# Nanobody mutations against a Bordetella DUF1488 family protein

The target is a DUF1488 family protein from Bordetella.

Target sequence: MFDETARFSPNPKGVAFAFDDRGGDPCVGWVSVDALAELMGKDLSQSEALAAYEKHFCRIHAIVERKISVSQGSRVFVEDLFGA

Starting nanobody (VHH), numbered sequentially along the chain: QVQLVESGGGSVQAGGSLRLSCAASGSTDDIFALGWFRQAPGKEREGVAALIKIIGFTYYADSVKGRFTVSLDNAKNTVYLQMNSLKPEDTALYYCAASTEFVYRFLSAKDYDYWGQGTQVTVSA

The two are predicted to dock like this:
């Protein structure tokens, strides 16, 4: 899924993106490069991190929606990949 | 700790333009997001525009999209709100706000910890 809002964020390394939550409020989400590398099974350059985000768009957004529903924010870390 | 000082408010006729400034000082390297909010008499404070500093992302409330532009001068730690095609409905006290923590609802006042004192914008018909 191509996402024109996605930007590499260098400190800490991740990909930030815009989305609307279930209430229609504009939000920012973020996924760590380490989480993206885990999904891809290799270390990632900046451009590869953006591509990995687009490849895993649906899974990353599902995790963000779940975390927001339990008041855990909108950031996705490696640990979040292994939840139910 | 961050201090914010707004300026540039005033009175203008409908269709006119104003440019608001918000000078940030203190621990400005820690700023994650900067926002403009407004409050009209008898109404709740609402988000107008926001800028996520680390990625340069900007967002606007639907009521101002296409008319207002937010920008940042990093060297001066100053955020601007250019307001064009002003309408009487834009009359409000305008506030600059900042957060030093990750903000995921960036037009929600609850997520901002530092606030200016506000600058009045009055748009006459």
């Amino acid at each position: 899924m191509f996402d024109e809002t996605a930007r590499f964020s260098p400190n800490p390394k991740g990909v930030a993106f815009a989305f609307d939550d279930r209430g229609g409020d504009p939000c920012v989400g973020w996924v760590s490069v380490d989480a993206l590398a885990e999904l891809m099974g290799k270390d990632l350059s900046q451009s590869e991190a953006l591509a990995a985000y687009e490849k895993h768009f649906c899974r990353i957004h599902a995790i963000v929606e779940r975390k927001i529903s339990v008041s855990q924010g909108s950031r996705v870390f490696v640990e979040d990949l292994f939840g139910a | 700790q961050v201090q914010l000082v707004e300026s540039g408010g005033g009175s203008v006729q409908a269709g006119g333009s104003l440019r608001l400034s918000c000078a940030a000082s203190g621990s400005t390297d820690d700023i994650f997001a900067l926002g403009w909010f407004r409050q009209a008499p008898g109404k709740e404070r609402e988000g107008v525009a926001a800028l996520i500093k680390i990625i340069g992302f900007t967002y606007y409330a639907d009521s101002v999209k296409g008319r207002f532009t937010v920008s940042l001068d990093n060297a001066k730690n100053t955020v601007y709100l250019q307001m064009n095609s002003l309408k009487p409905e834009d009359t409000a006290l305008y506030y600059c706000a900042a957060s030093t923590e990750f903000v995921y609802r960036f037009l929600s006042a609850k997520d901002y910890d530092y606030w200016g004192q506000g600058t009045q914008v009055t748009v006459s018909a």

All structures and effects on binding described here come from computation, and none has been measured in an experiment.

## 1. R105Y

The first mutant replaces the positively charged R105, in the binder's CDR3, with an uncharged aromatic residue. The starting design cannot be placed reliably on the target, so R105 has no known partners.

The mutation is predicted to be neutral. The mutant's placement is just as uncertain, which leaves little to learn about this position, and the starting design remains the running best.

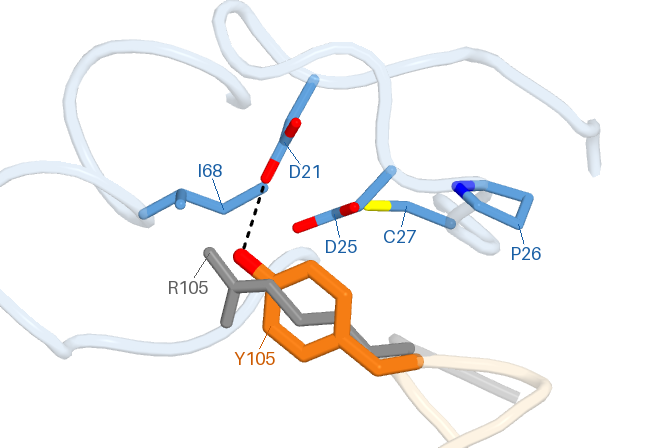
Close-up of R105Y with target residues D21, D25, P26, C27 and I68, showing the old side chain in gray, the new one in orange and the target's residues in blue. Here and below, any dashes link polar atoms that lie close in one sampled model; the discussion ignores those that don't recur across predictions.

## 2. Y59L

In CDR2, Y59L trades an aromatic ring for a branched aliphatic side chain. No contacts can be assigned to Y59 in the starting design.

Computed binding stays about level. Leucine keeps the position hydrophobic but brings no dependable binding mode, and it is not kept.

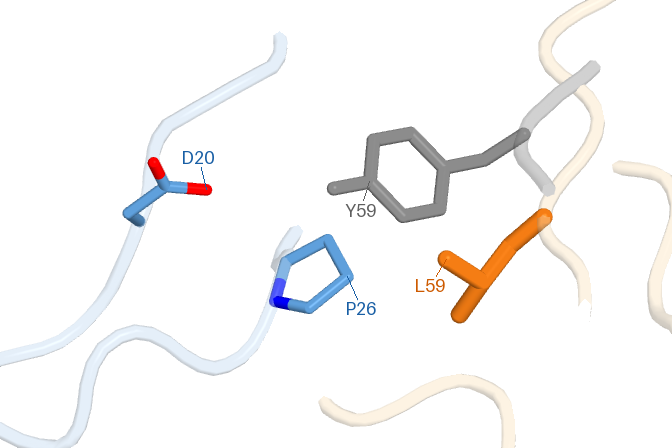
Close-up of Y59L with target residues D20 and P26.

## 3. Y59M

The same tyrosine, still without defined partners, becomes a flexible methionine.

This too is predicted to be neutral. Methionine can adapt to many nonpolar surfaces, yet the model of the complex stays unresolved, so Y59 is retained.

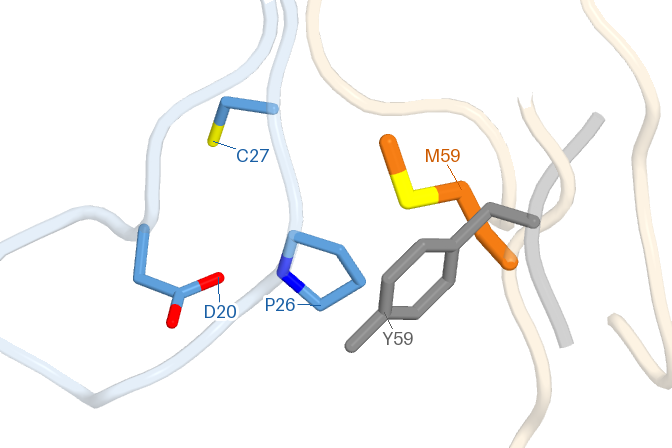
Close-up of Y59M with target residues D20, P26 and C27.

## 4. Y59T

Y59T puts a short, polar, β-branched residue in place of the tyrosine, whose contacts are still undefined.

There is no predicted gain or loss to speak of, and the starting design stays the running best. With neither design convincingly docked, the ties at position 59 are weak evidence that it tolerates substitution.

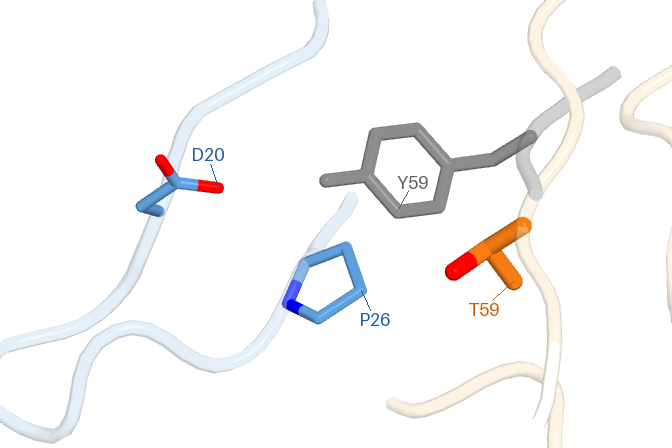
Close-up of Y59T with target residues D20 and P26.

## 5. F106I

Back in CDR3, F106 becomes isoleucine, which is also hydrophobic but smaller and β-branched. The phenylalanine has no identifiable partners in the starting design.

The mutation is expected to enhance affinity, and the nanobody now takes a well-defined position. I106 forms a main-chain hydrogen bond with target P26 and rests against C27 and V28, all in a β-strand. Isoleucine favors an extended backbone and may fit beside this strand more easily than a bulky ring, helping CDR3 pair with it. F106I becomes the running best.

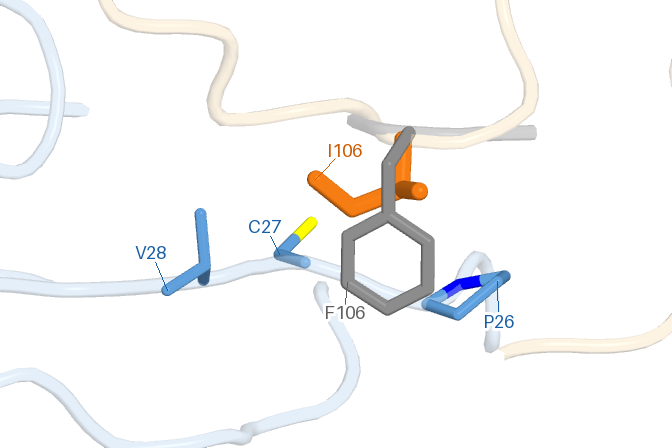
Close-up of F106I with target residues P26, C27 and V28.

## 6. F57S

In the running best, F57 of CDR2 lies across target T5, R7, A18 and V28. F57S exchanges its ring for a small hydroxyl-bearing side chain.

The predicted effect is neutral, although S57 makes no lasting contact with the target. The ring apparently contributes less than its spread of contacts suggests. The mutation is not carried forward.

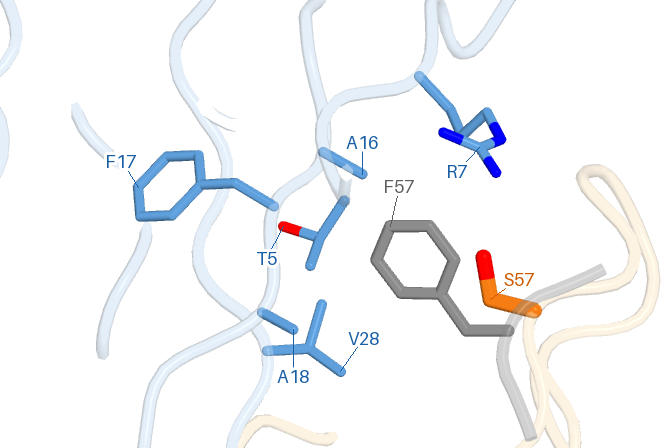
Close-up of F57S with target residues T5, R7, A16, F17, A18 and V28.

## 7. F102W

F102 in CDR3 covers target V28, G29 and W30 on the strand and reaches R75 in a loop. This mutant enlarges it to tryptophan.

Computed binding hardly moves. W102 keeps those contacts and adds a hydrogen bond to target S74. The site seems to have room for either ring, and the new bond may only repay the cost of taking its polar groups out of water. F102 stays.

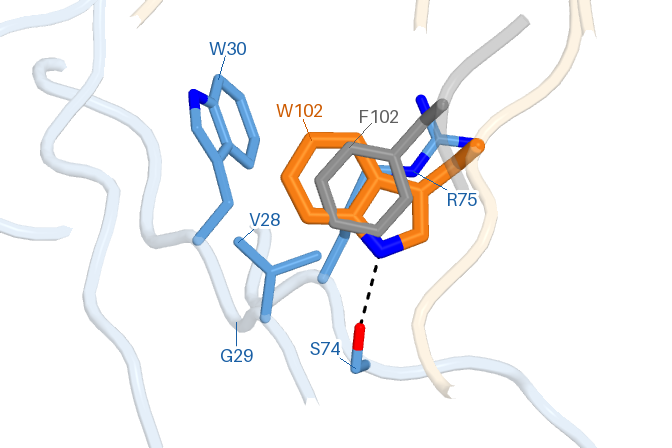
Close-up of F102W with target residues V28, G29, W30, S74 and R75.

## 8. V103D

The neighboring CDR3 residue, V103, only grazes target V28. V103D gives it a negative charge at a similar size.

The mutation is predicted to be deleterious and is dropped. D103 has no persistent target contact, but losing so faint a touch hardly explains the result. A hydrophobic side chain here may instead support the shape of CDR3, a role that aspartate would fill poorly.

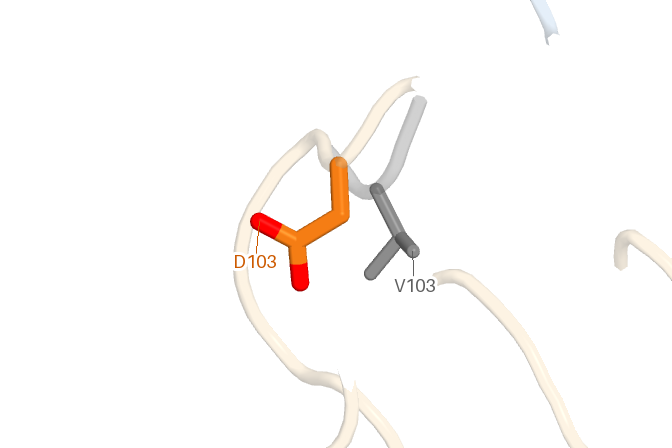
Close-up of V103D, with no target residue near enough to be drawn.

## 9. I54V

I54 in CDR2 makes glancing contact with target S9 and P10. Valine shortens it by one carbon.

Affinity is expected to be essentially unchanged. V54 sits more fully against the same residues, so either aliphatic side chain appears adequate at this spot. The running best keeps I54.

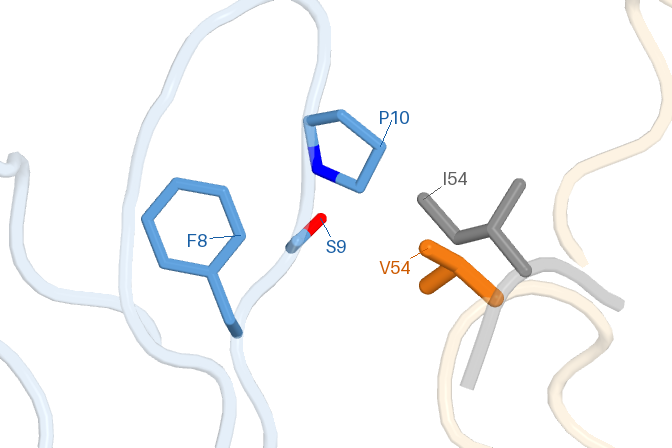
Close-up of I54V with target residues F8, S9 and P10.

## 10. I55K

Next along CDR2, I55 leans on the target strand residues R7 and S9. I55K introduces a long, positively charged side chain.

The result is a large predicted loss, and the nanobody can no longer be placed with confidence. Lysine probably gives up a compact nonpolar fit while bringing its charge close to that of target R7. The mutation is discarded.

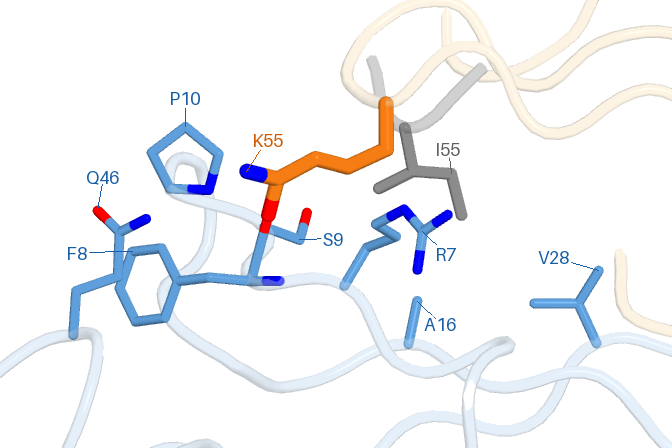
Close-up of I55K with target residues R7, F8, S9, P10, A16, V28 and Q46.

## 11. F57I

This mutant makes F57 aliphatic, removing the CDR2 ring that contacts target T5, R7, A18 and V28.

It is predicted to be neutral and is not adopted. I57 keeps only the contact with T5. Since serine is tolerated too, position 57 seems to need neither an aromatic ring nor much bulk in this background.

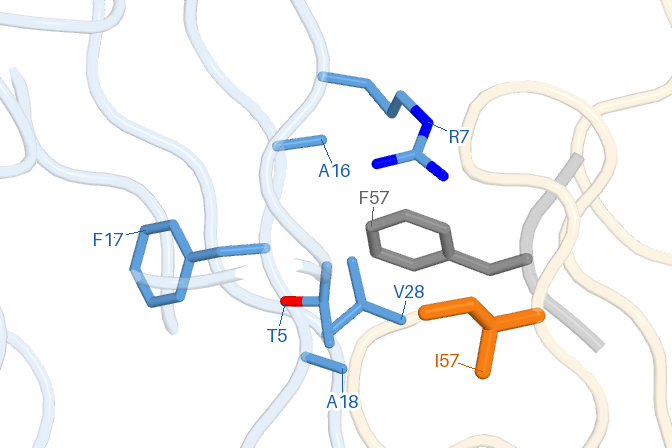
Close-up of F57I with target residues T5, R7, A16, F17, A18 and V28.

## 12. Y59E

With F106I in place, the binder's Y59 rests on target A18 and P26. Y59E substitutes a negatively charged glutamate.

Computed binding goes down, and the binding mode becomes uncertain again. Alanine and proline offer a nonpolar surface that likely suits a ring better than a carboxylate. The uncharged replacements at this position were tested before the nanobody had a defined placement, so it remains open whether tyrosine itself is needed. Y59 is retained.

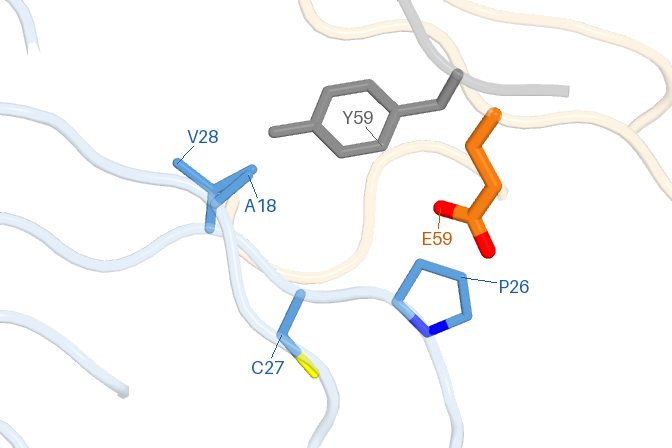
Close-up of Y59E with target residues A18, P26, C27 and V28.

## 13. V103I

V103I adds one carbon to the CDR3 valine that brushes target V28.

The mutation is predicted to be beneficial. I103 touches V28 just as lightly, so target contacts do not explain the gain. Better hydrophobic support for the loop is a possibility that also fits the loss with aspartate. The running best is now V103I+F106I.

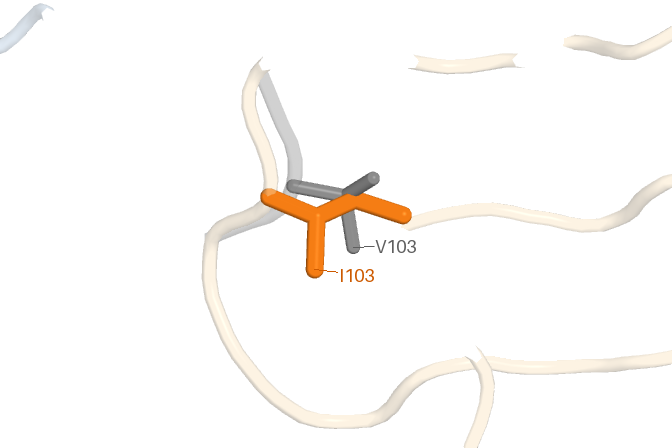
Close-up of V103I, with no target residue near enough to be drawn.

## 14. Y104T

Y104 in CDR3 forms a main-chain hydrogen bond with target V28 and contacts C27, the helix residue I68, and G73 and S74 in a loop. Y104T replaces it with the much smaller threonine.

The mutation is expected to enhance affinity greatly. T104 keeps the bond to V28 and the contacts with I68 and S74, gives up C27 and G73, and gains a hydrogen bond to S74. CDR2 adjusts as well: I55 picks up target T5 and F17 and a backbone hydrogen bond to R7, while F57 loses its contact with R7.

Threonine is well suited to strand pairing, and removing the large ring may let the whole nanobody seat more closely. The running best becomes V103I+Y104T+F106I.

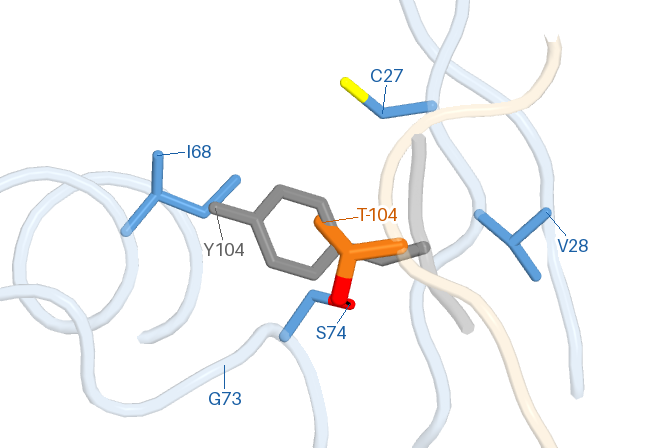
Close-up of Y104T with target residues C27, V28, I68, G73 and S74.

## 15. T58I

T58 lies between F57 and Y59 in CDR2 and has no consistent contact with the target. T58I keeps its β-branching but makes it nonpolar.

This is a predicted loss, although I58 does not engage the target either. Elsewhere, F57 gains contact with target A18, T104 with C27, and R105 forms a salt bridge with D25. However, F32 in CDR1 leaves target V28, and I55 loses both T5 and its backbone hydrogen bond to R7.

The effect seems indirect, perhaps a shift in CDR2 that costs more than the new contacts return. T58 stays.

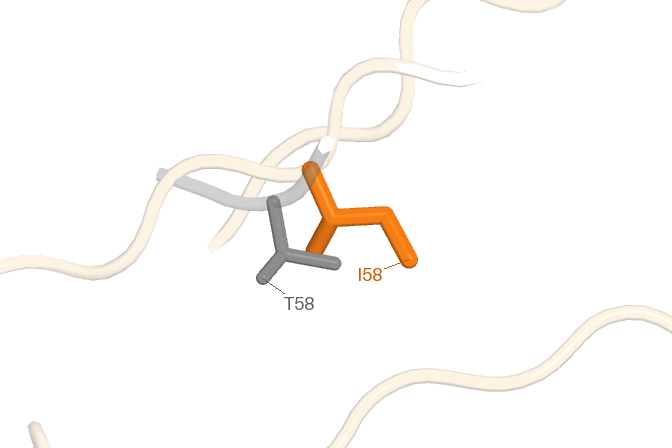
Close-up of T58I, with no target residue near enough to be drawn.

## 16. I103T

I103 of CDR3 has only marginal contact with target V28. Threonine keeps the branched shape but is smaller and polar.

Computed binding goes down sharply, and the mutation is rejected. T103 still skims V28, and Y59 and T104 gain contacts with target V28 and C27, respectively. As with T58I, F32 loses V28, and I55 loses T5 and the hydrogen bond to R7.

Across the variants at position 103, isoleucine outperforms valine, while both polar substitutions are predicted to hurt. This suggests that hydrophobic bulk here helps hold the binding loops in position, and that β-branching alone is not enough.

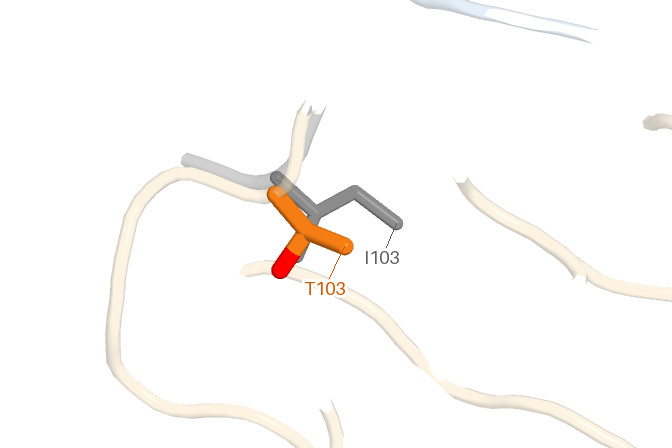
Close-up of I103T, with no target residue near enough to be drawn.

## The final design

The best design overall is V103I+Y104T+F106I. It shows a large predicted gain over the starting nanobody and has a confidently modelled interface.

Final sequence: QVQLVESGGGSVQAGGSLRLSCAASGSTDDIFALGWFRQAPGKEREGVAALIKIIGFTYYADSVKGRFTVSLDNAKNTVYLQMNSLKPEDTALYYCAASTEFITRILSAKDYDYWGQGTQVTVSA

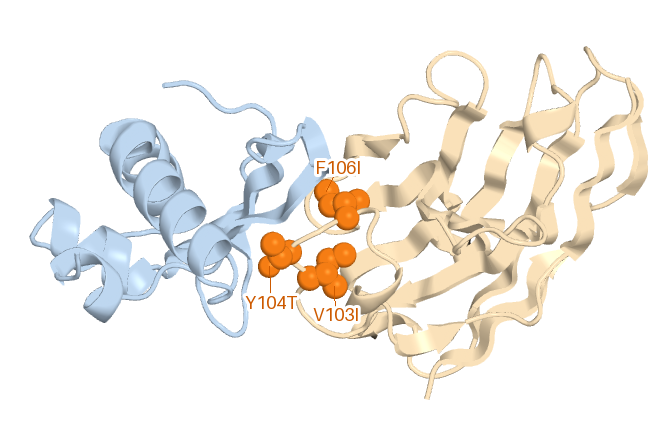
The whole final complex, with the target in pale blue, the binder in pale orange and the side chains that differ from the start as orange spheres.

## What this target wants from a binder

The predictions favor a CDR3 that pairs with the target's strand from P26 to W30. The binder's T104 and I106 make main-chain hydrogen bonds to V28 and P26, and both β-branched residues do better than the aromatics they replace. T104 also contacts target I68 and hydrogen-bonds to S74. At position 102, either phenylalanine or tryptophan covers V28, G29, W30 and R75. Position 103 does best with hydrophobic isoleucine despite its minimal target contact.

In CDR2, the predictions favor nonpolar I55, which lies against target T5, A16, F17 and A18 and makes a backbone hydrogen bond to R7. They also favor keeping Y59 over A18 and P26, and threonine at position 58. Positions 54 and 57 look more permissive, though they were varied only before V103I and Y104T.

The modelled interface also has the binder's F32 and I52 on target V28, L107 on P26, and R105 in a salt bridge with D21. None of these binder residues was varied in a docked design, so their importance is untested.

The changes predicted to reduce affinity, and so to be avoided, are lysine at 55, isoleucine at 58, glutamate at 59, and aspartate or threonine at 103. Overall, the predictions favor compact residues along the paired strand and nonpolar support beside it, with CDR2 kept seated against target T5 and R7.